# Nanobody design review: the FtsQ POTRA domain

The target is the POTRA domain of cell division protein FtsQ from *Nitrosospira multiformis*.

Target sequence: LPLKEVHIRSNSGSGELRHVTREQVSDVVHREVGGNFLTIDLEAARHTFEKLAWVRVASVRRIWPNGLDVVVEEH

Starting nanobody, numbered sequentially rather than by an antibody scheme: QVQLQESGGGLVQPGGSLRLSCSASGSDFSRYSMGWYRQALGKQRELVANIDTGGRTNYIDSVKGRFTISRDNAKNMVYLQMNSLKPEDTAVYFCNAVTRLPGNVPVYFHYWGQGTQVTVSS

Folding the sequences together gives this model.
């Protein structure tokens, strides 16, 4: 099953990301997160998002049948 | 990015009407798919209605024929006209905006308002 979509939100109330850009997040998705929905390594994906300078914590979970939900907390 | 602010909530009797408004500020409102969600006490947030960038609308079955979503791209506004309100419609209503960056795996970004309380009680 190919990964079909990624949904990004901030854990802030509004969903706003003040420092992390949409392009930075999209780049992580396309370079570092991919492959088969069932086999994707969620911990590796979480770690990759946390490498972004302004990301304090990330959480990654599957949304059935073929997506990821990513919540980002900025410093 | 977009910031959203809801208004128009309140207390209304069964059978009554309310009109919710959502004001959007920030860039490029016309590129966002907009929606209304609601969250009743003790329940998960659920979609109520959405309107895409082309103006196509979708509703959950329980509100069809009673609620109407509309958007005004010139004013950066989204509306939810709620008629024939029932006690089951009681919830906090949230405005939502979604935009997508294209690619092999599209990435969707979600933005939310603060919510406005709607209470339907006799």
């Amino acid at each position: 099953l190919p990964l079909k979509e990624v949904h990004i939100r901030s854990n802030s109330g509004s969903g706003e990301l003040r420092h992390v850009t949409r392009e930075q997040v999209s780049d992580v998705v396309h370079r570092e997160v991919g492959g088969n929905f069932l086999t994707i390594d969620l911990e590796a994906a979480r770690h990759t998002f946390e490498k972004l300078a302004w990301v304090r914590v990330a959480s990654v979970r599957r949304i059935w049948p073929n997506g990821l939900d990513v919540v980002v907390e900025e410093h | 990015q977009v910031q959203l602010q809801e208004s128009g909530g309140g207390l209304v009797q069964p059978g009554g009407s309310l009109r919710l408004s959502c004001s959007a500020s920030g860039s490029d409102f016309s590129r966002y798919s907009m929606g209304w969600y609601r969250q009743a006490l003790g329940k998960q947030r659920e979609l109520v209605a959405n309107i895409d960038t082309g103006g196509r609308t979708n509703y959950i079955d329980s509100v069809k024929g009673r609620f109407t979503i509309s958007r005004d791209n010139a004013k950066n506004m989204v509306y939810l006209q709620m008629n024939s309100l029932k006690p089951e419609d009681t919830a906090v209503y949230f405005c939502n905006a979604v935009t997508r960056l294209p690619g092999n795996v599209p990435v969707y970004f979600h933005y939310w308002g603060q919510g406005t309380q709607v209470t339907v009680s006799s």

All structures and binding changes described here are computed predictions, not measurements.

## 1. L101E

L101E improved predicted binding over the starting nanobody. In CDR3, leucine had packed against R22 on the target's helix. Glutamate kept that packing and added a salt bridge, which probably outweighed the contacts lost at binder Q1, Y111 and W112. This candidate became the parent sequence, the basis for subsequent mutations and comparisons.

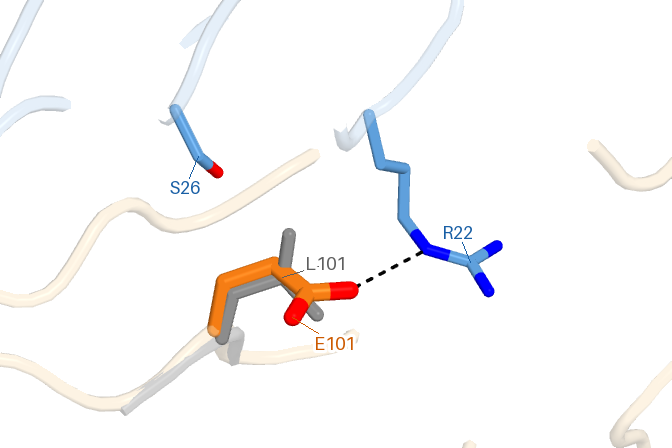
L101E beside target R22 and S26, with the old side chain gray, the new one orange and target residues blue. These views use one predicted model apiece and draw its polar contacts as dashes; only those that persist from model to model count as bonds in the text.

## 2. Y108K

Predicted binding fell sharply with Y108K. This CDR3 tyrosine lay against target E5 and H7, its backbone hydrogen-bonded to V6 and I8 of the same strand. Lysine preserved those contacts and even formed a salt bridge with E5, suggesting that charge pairing could not replace a broad aromatic face. The tyrosine stayed.

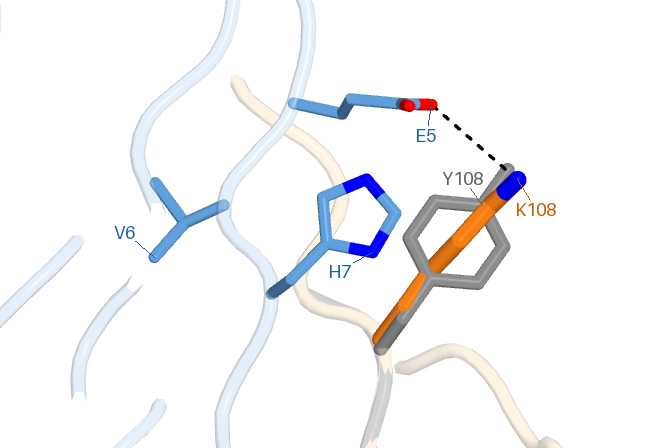
Y108K with target E5, V6 and H7.

## 3. F109Y

F109Y was predicted to diminish binding greatly and was dropped. The CDR3 phenylalanine had nestled among target I8, R22 and V25, between strand and helix. The candidate could not be placed reliably, perhaps because this largely nonpolar site could not accommodate an added hydroxyl.

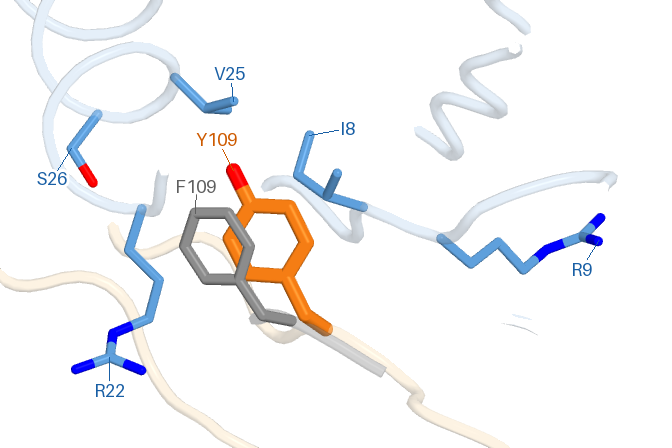
F109Y overlaid on the parent's pose, near target I8, R22 and V25.

## 4. V105I

V105I left predicted binding essentially unchanged. In CDR3, valine touched target L3 and E5, and its backbone hydrogen-bonded to H30. Isoleucine kept the packing and reached V29 but lost the hydrogen bond, possibly an even trade. Valine was retained.

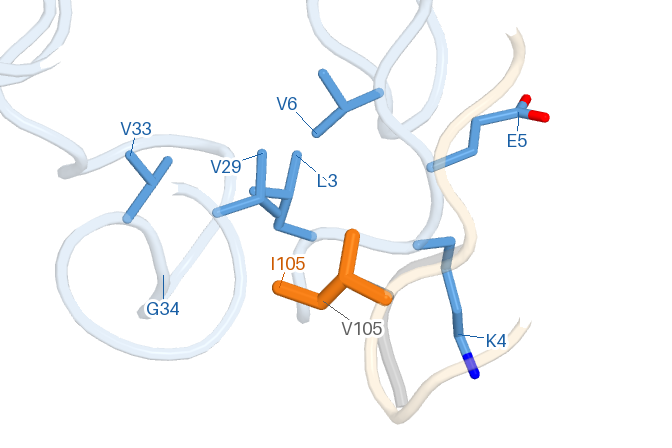
V105I among target L3, E5 and V29.

## 5. V105G

With V105G, predicted binding was greatly reduced, and valine again stayed. No dependable binding arrangement emerged. Glycine removed the side chain that had rested on target L3 and E5, and may also have made the loop too flexible.

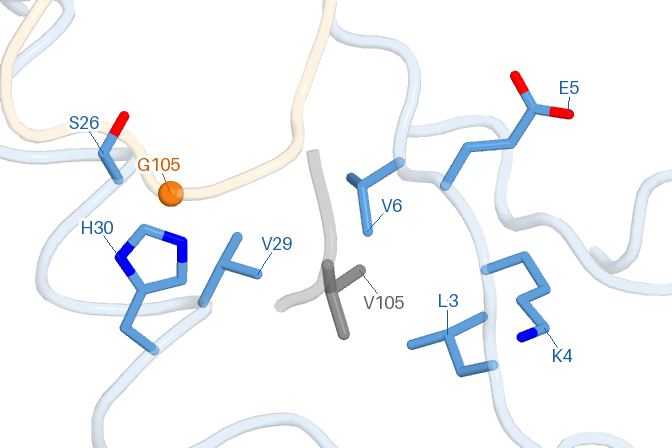
V105G superimposed on the parent's pose, near target L3, E5 and H30.

## 6. T99H

The CDR3 mutation T99H made no appreciable difference to predicted binding and was not kept. Histidine packed against target R22, as threonine had. Binder E101 lost its packing and salt bridge there, while Q1 and Y111 gained contacts with the target's G15–L17 loop segment, so the changes may have cancelled.

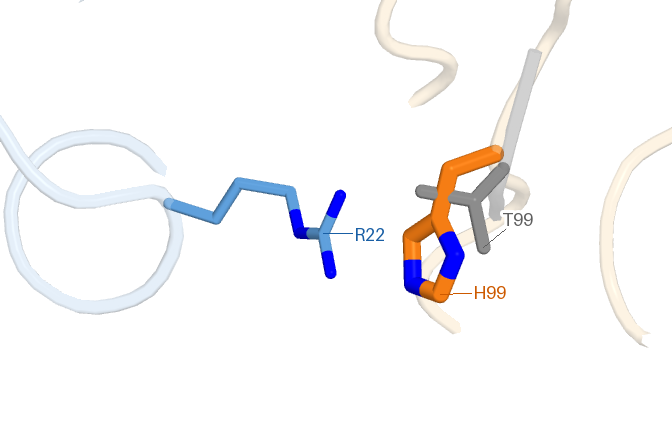
T99H next to target R22.

## 7. H110K

H110K caused a large drop in predicted binding and was discarded. The CDR3 histidine had packed against and hydrogen-bonded to target H7, while its backbone paired with I8. The lysine candidate's placement was uncertain; a flexible, charged chain presumably could not reproduce the ring's fit.

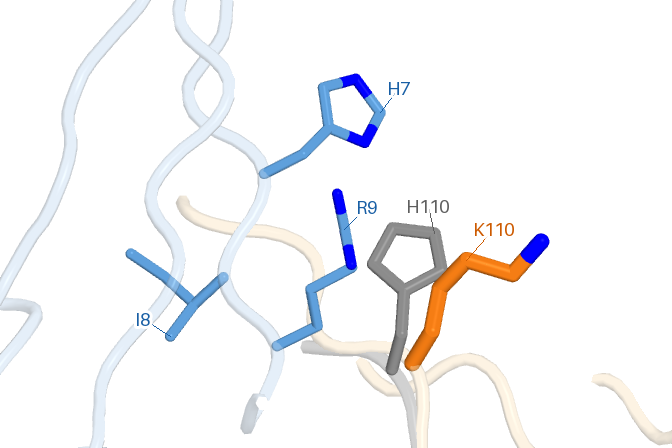
H110K laid onto the parent's pose, by target H7, I8 and R9.

## 8. Y32Q

Predicted binding was about the same with Y32Q. The CDR1 tyrosine had hydrogen-bonded to target R22, whereas glutamine made no consistent target contact. That bond appeared dispensable, although a backbone bond gained between binder W112 and target S14 may have compensated. The parent sequence stood.

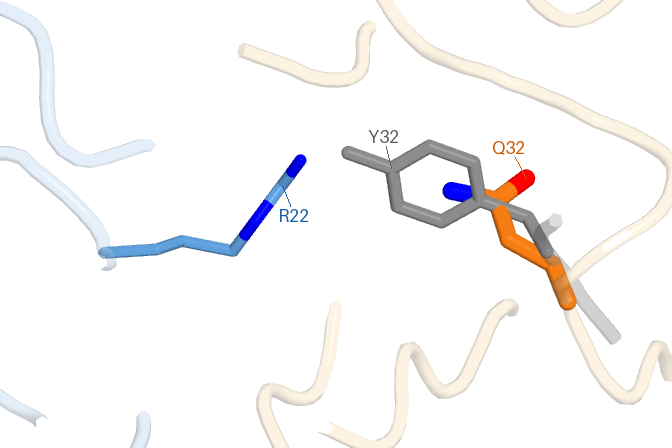
Y32Q near target R22.

## 9. V105R

V105R was predicted to weaken binding severely and was set aside. The complex could not be modelled with confidence. Arginine was probably too long and polar for valine's place against target L3, despite the nearby acidic E5.

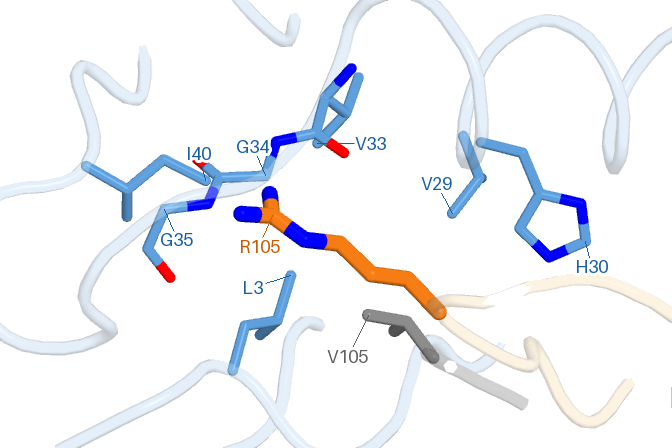
V105R overlaid on the parent's pose, near target L3, V29, H30 and V33.

## 10. P106T

P106T was predicted to boost binding. This CDR3 proline had made a backbone hydrogen bond with target V6; threonine kept it and added another with K4. Proline lacks a backbone NH, so replacing it plausibly extended the strand pairing. Binder V105 also gained packing against target K4 and V6, while E101 lost its packing on R22. The parent sequence became L101E+P106T.

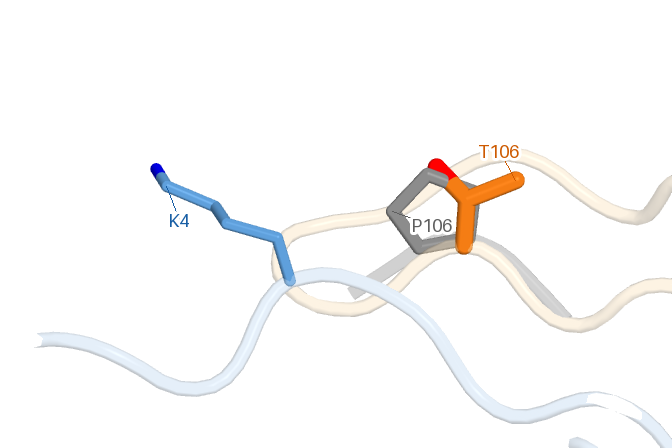
P106T alongside target K4.

## 11. F109Y

On the new parent, F109Y again reduced predicted binding steeply and was rejected. The nanobody shifted, leaving tyrosine against target E5 instead of I8, R22 and V25. Binder Y32 lost its bond to target R22, and V105 its contact with L3. This supported the idea that the phenylalanine's site disfavored a hydroxyl.

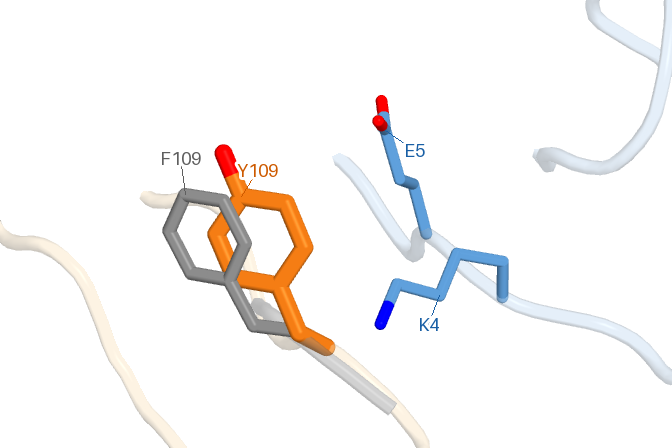
F109Y with the parent laid onto the new pose, near target K4 and E5.

## 12. N104E

N104E had no clear effect on predicted binding and was not carried forward. Asparagine and glutamate alike only grazed target L3 and K4. This CDR3 position was probably too peripheral for the new negative charge to pair with the lysine.

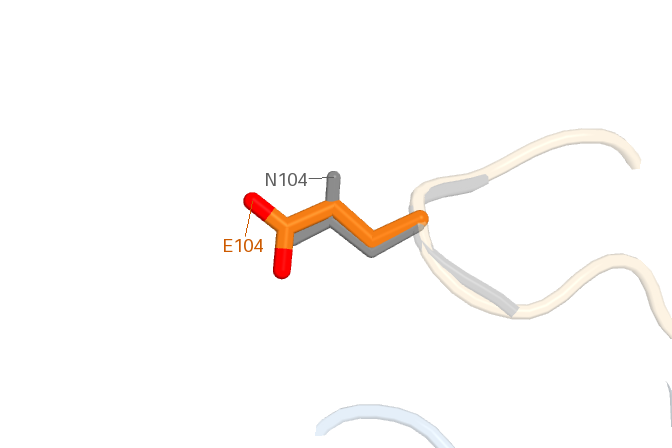
N104E, with no target residue close enough to be drawn.

## 13. V107N

Predicted binding was much weaker with V107N, so valine remained. This CDR3 residue had packed against V29 of the target's helix, and the candidate yielded no trustworthy pose. Asparagine is similar in size, which pointed to polarity as the likely problem in this hydrophobic spot.

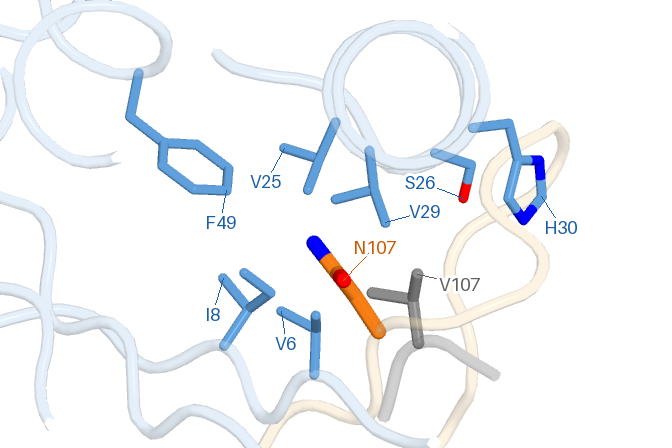
V107N superimposed on the parent's pose, among target V6, I8, V25 and V29.

## 14. Y111R

Y111R reduced predicted binding and was not adopted. Tyrosine, at the end of CDR3, had only brushed target G15 and R22. Arginine packed against E16 without forming a salt bridge, and binder F109 and W112 gained contacts, but Y32 lost its bond to target R22. Since Y32Q had tolerated that loss, the contacts did not clearly explain the decline.

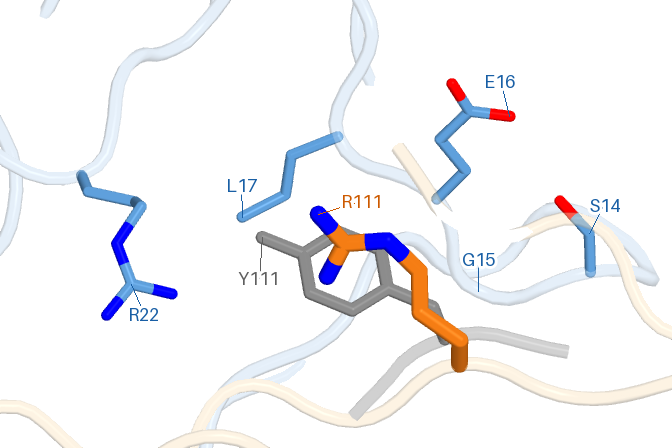
Y111R near target G15, E16 and R22.

## 15. F109R

F109R diminished predicted binding drastically, and phenylalanine was kept. The candidate's position on the target was unresolved. Arginine would have brought a positive charge into the site formed by target I8, V25 and the already positive R22, a likely mismatch.

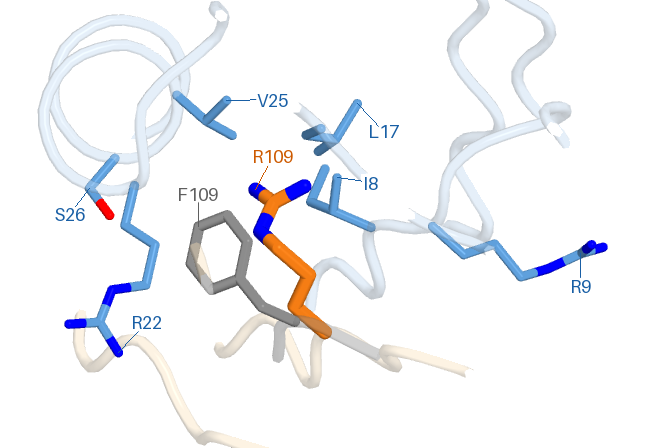
F109R laid onto the parent's pose, among target I8, R22 and V25.

## 16. V105I

Retested with P106T in place, V105I once more left predicted binding about level and was not kept. Both residues packed against target L3, K4, E5, V6 and V29 and made the backbone bond to H30. Together with the glycine and arginine results, this suggested a need for a branched hydrophobic side chain, with no reward for an extra carbon.

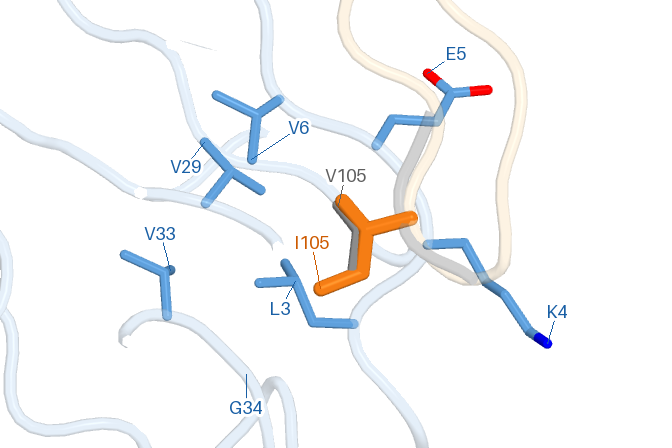
V105I against target L3, K4, E5, V6 and V29.

## 17. Y108R

Predicted binding was reduced by Y108R, and tyrosine stayed. Arginine retained the packing on target E5 and H7 and the backbone bonds to V6 and I8, so the contacts alone did not explain the loss. As with lysine, the missing aromatic ring was a plausible cause.

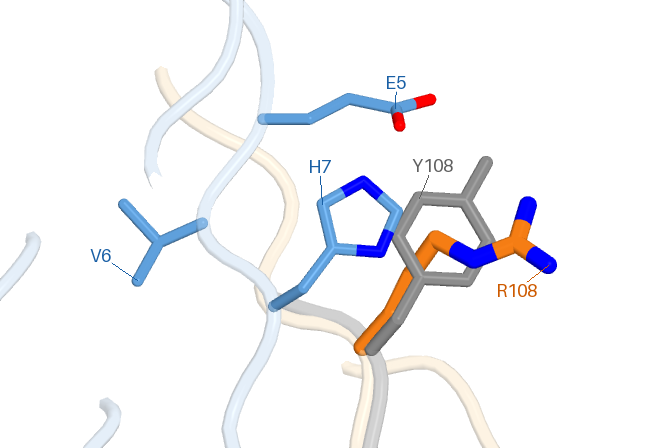
Y108R with target E5, V6 and H7.

## 18. T99I

T99I improved predicted binding and was carried forward. Threonine and isoleucine both packed against target R22, so no new contact accounted for the gain. Isoleucine may have suited the arginine's aliphatic stem better than the more polar threonine or histidine, and it left the binder's E101 salt bridge intact.

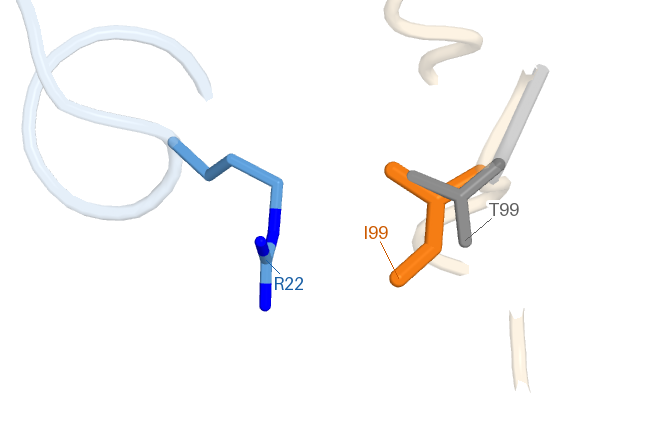
T99I next to target R22.

## The final design

The best candidate was T99I+L101E+P106T. Its predicted binding was far stronger than the starting nanobody's, and its interface was modelled with confidence.

Final sequence: QVQLQESGGGLVQPGGSLRLSCSASGSDFSRYSMGWYRQALGKQRELVANIDTGGRTNYIDSVKGRFTISRDNAKNMVYLQMNSLKPEDTAVYFCNAVIREPGNVTVYFHYWGQGTQVTVSS

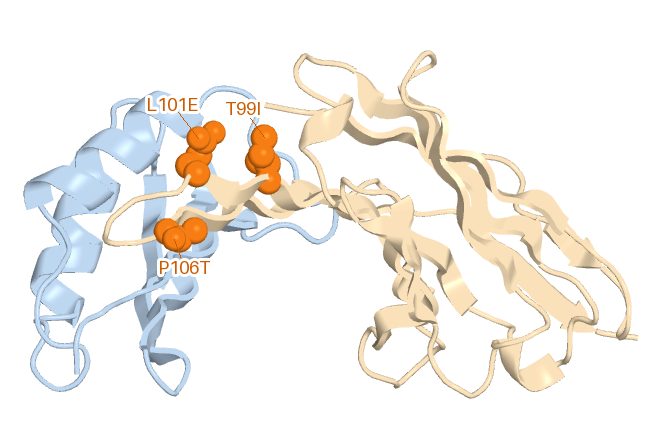
The final complex, with the target pale blue, the binder pale orange and the side chains changed from the start as orange spheres.

## What the target wants from a binder

The predictions favored a CDR3 that paired with the target's backbone at K4, V6 and I8 through binder positions 106, 108 and 110. Threonine served better than proline at 106. Along this stretch, they favored valine or isoleucine at 105, valine at 107 against target V29, and phenylalanine at 109 between target strand and helix. Tyrosine at 108 and histidine at 110 supplied rings against target H7.

Target R22 was the other focus, with glutamate preferred at binder 101 for a salt bridge and isoleucine at 99 for packing. Binder positions 32 and 104 each tolerated the one substitution tried.

The predictions argued against glycine at binder 105, asparagine at 107 and tyrosine at 109. They also disfavored every positive charge introduced, at 105 and at 108 through 111, even when it formed a salt bridge.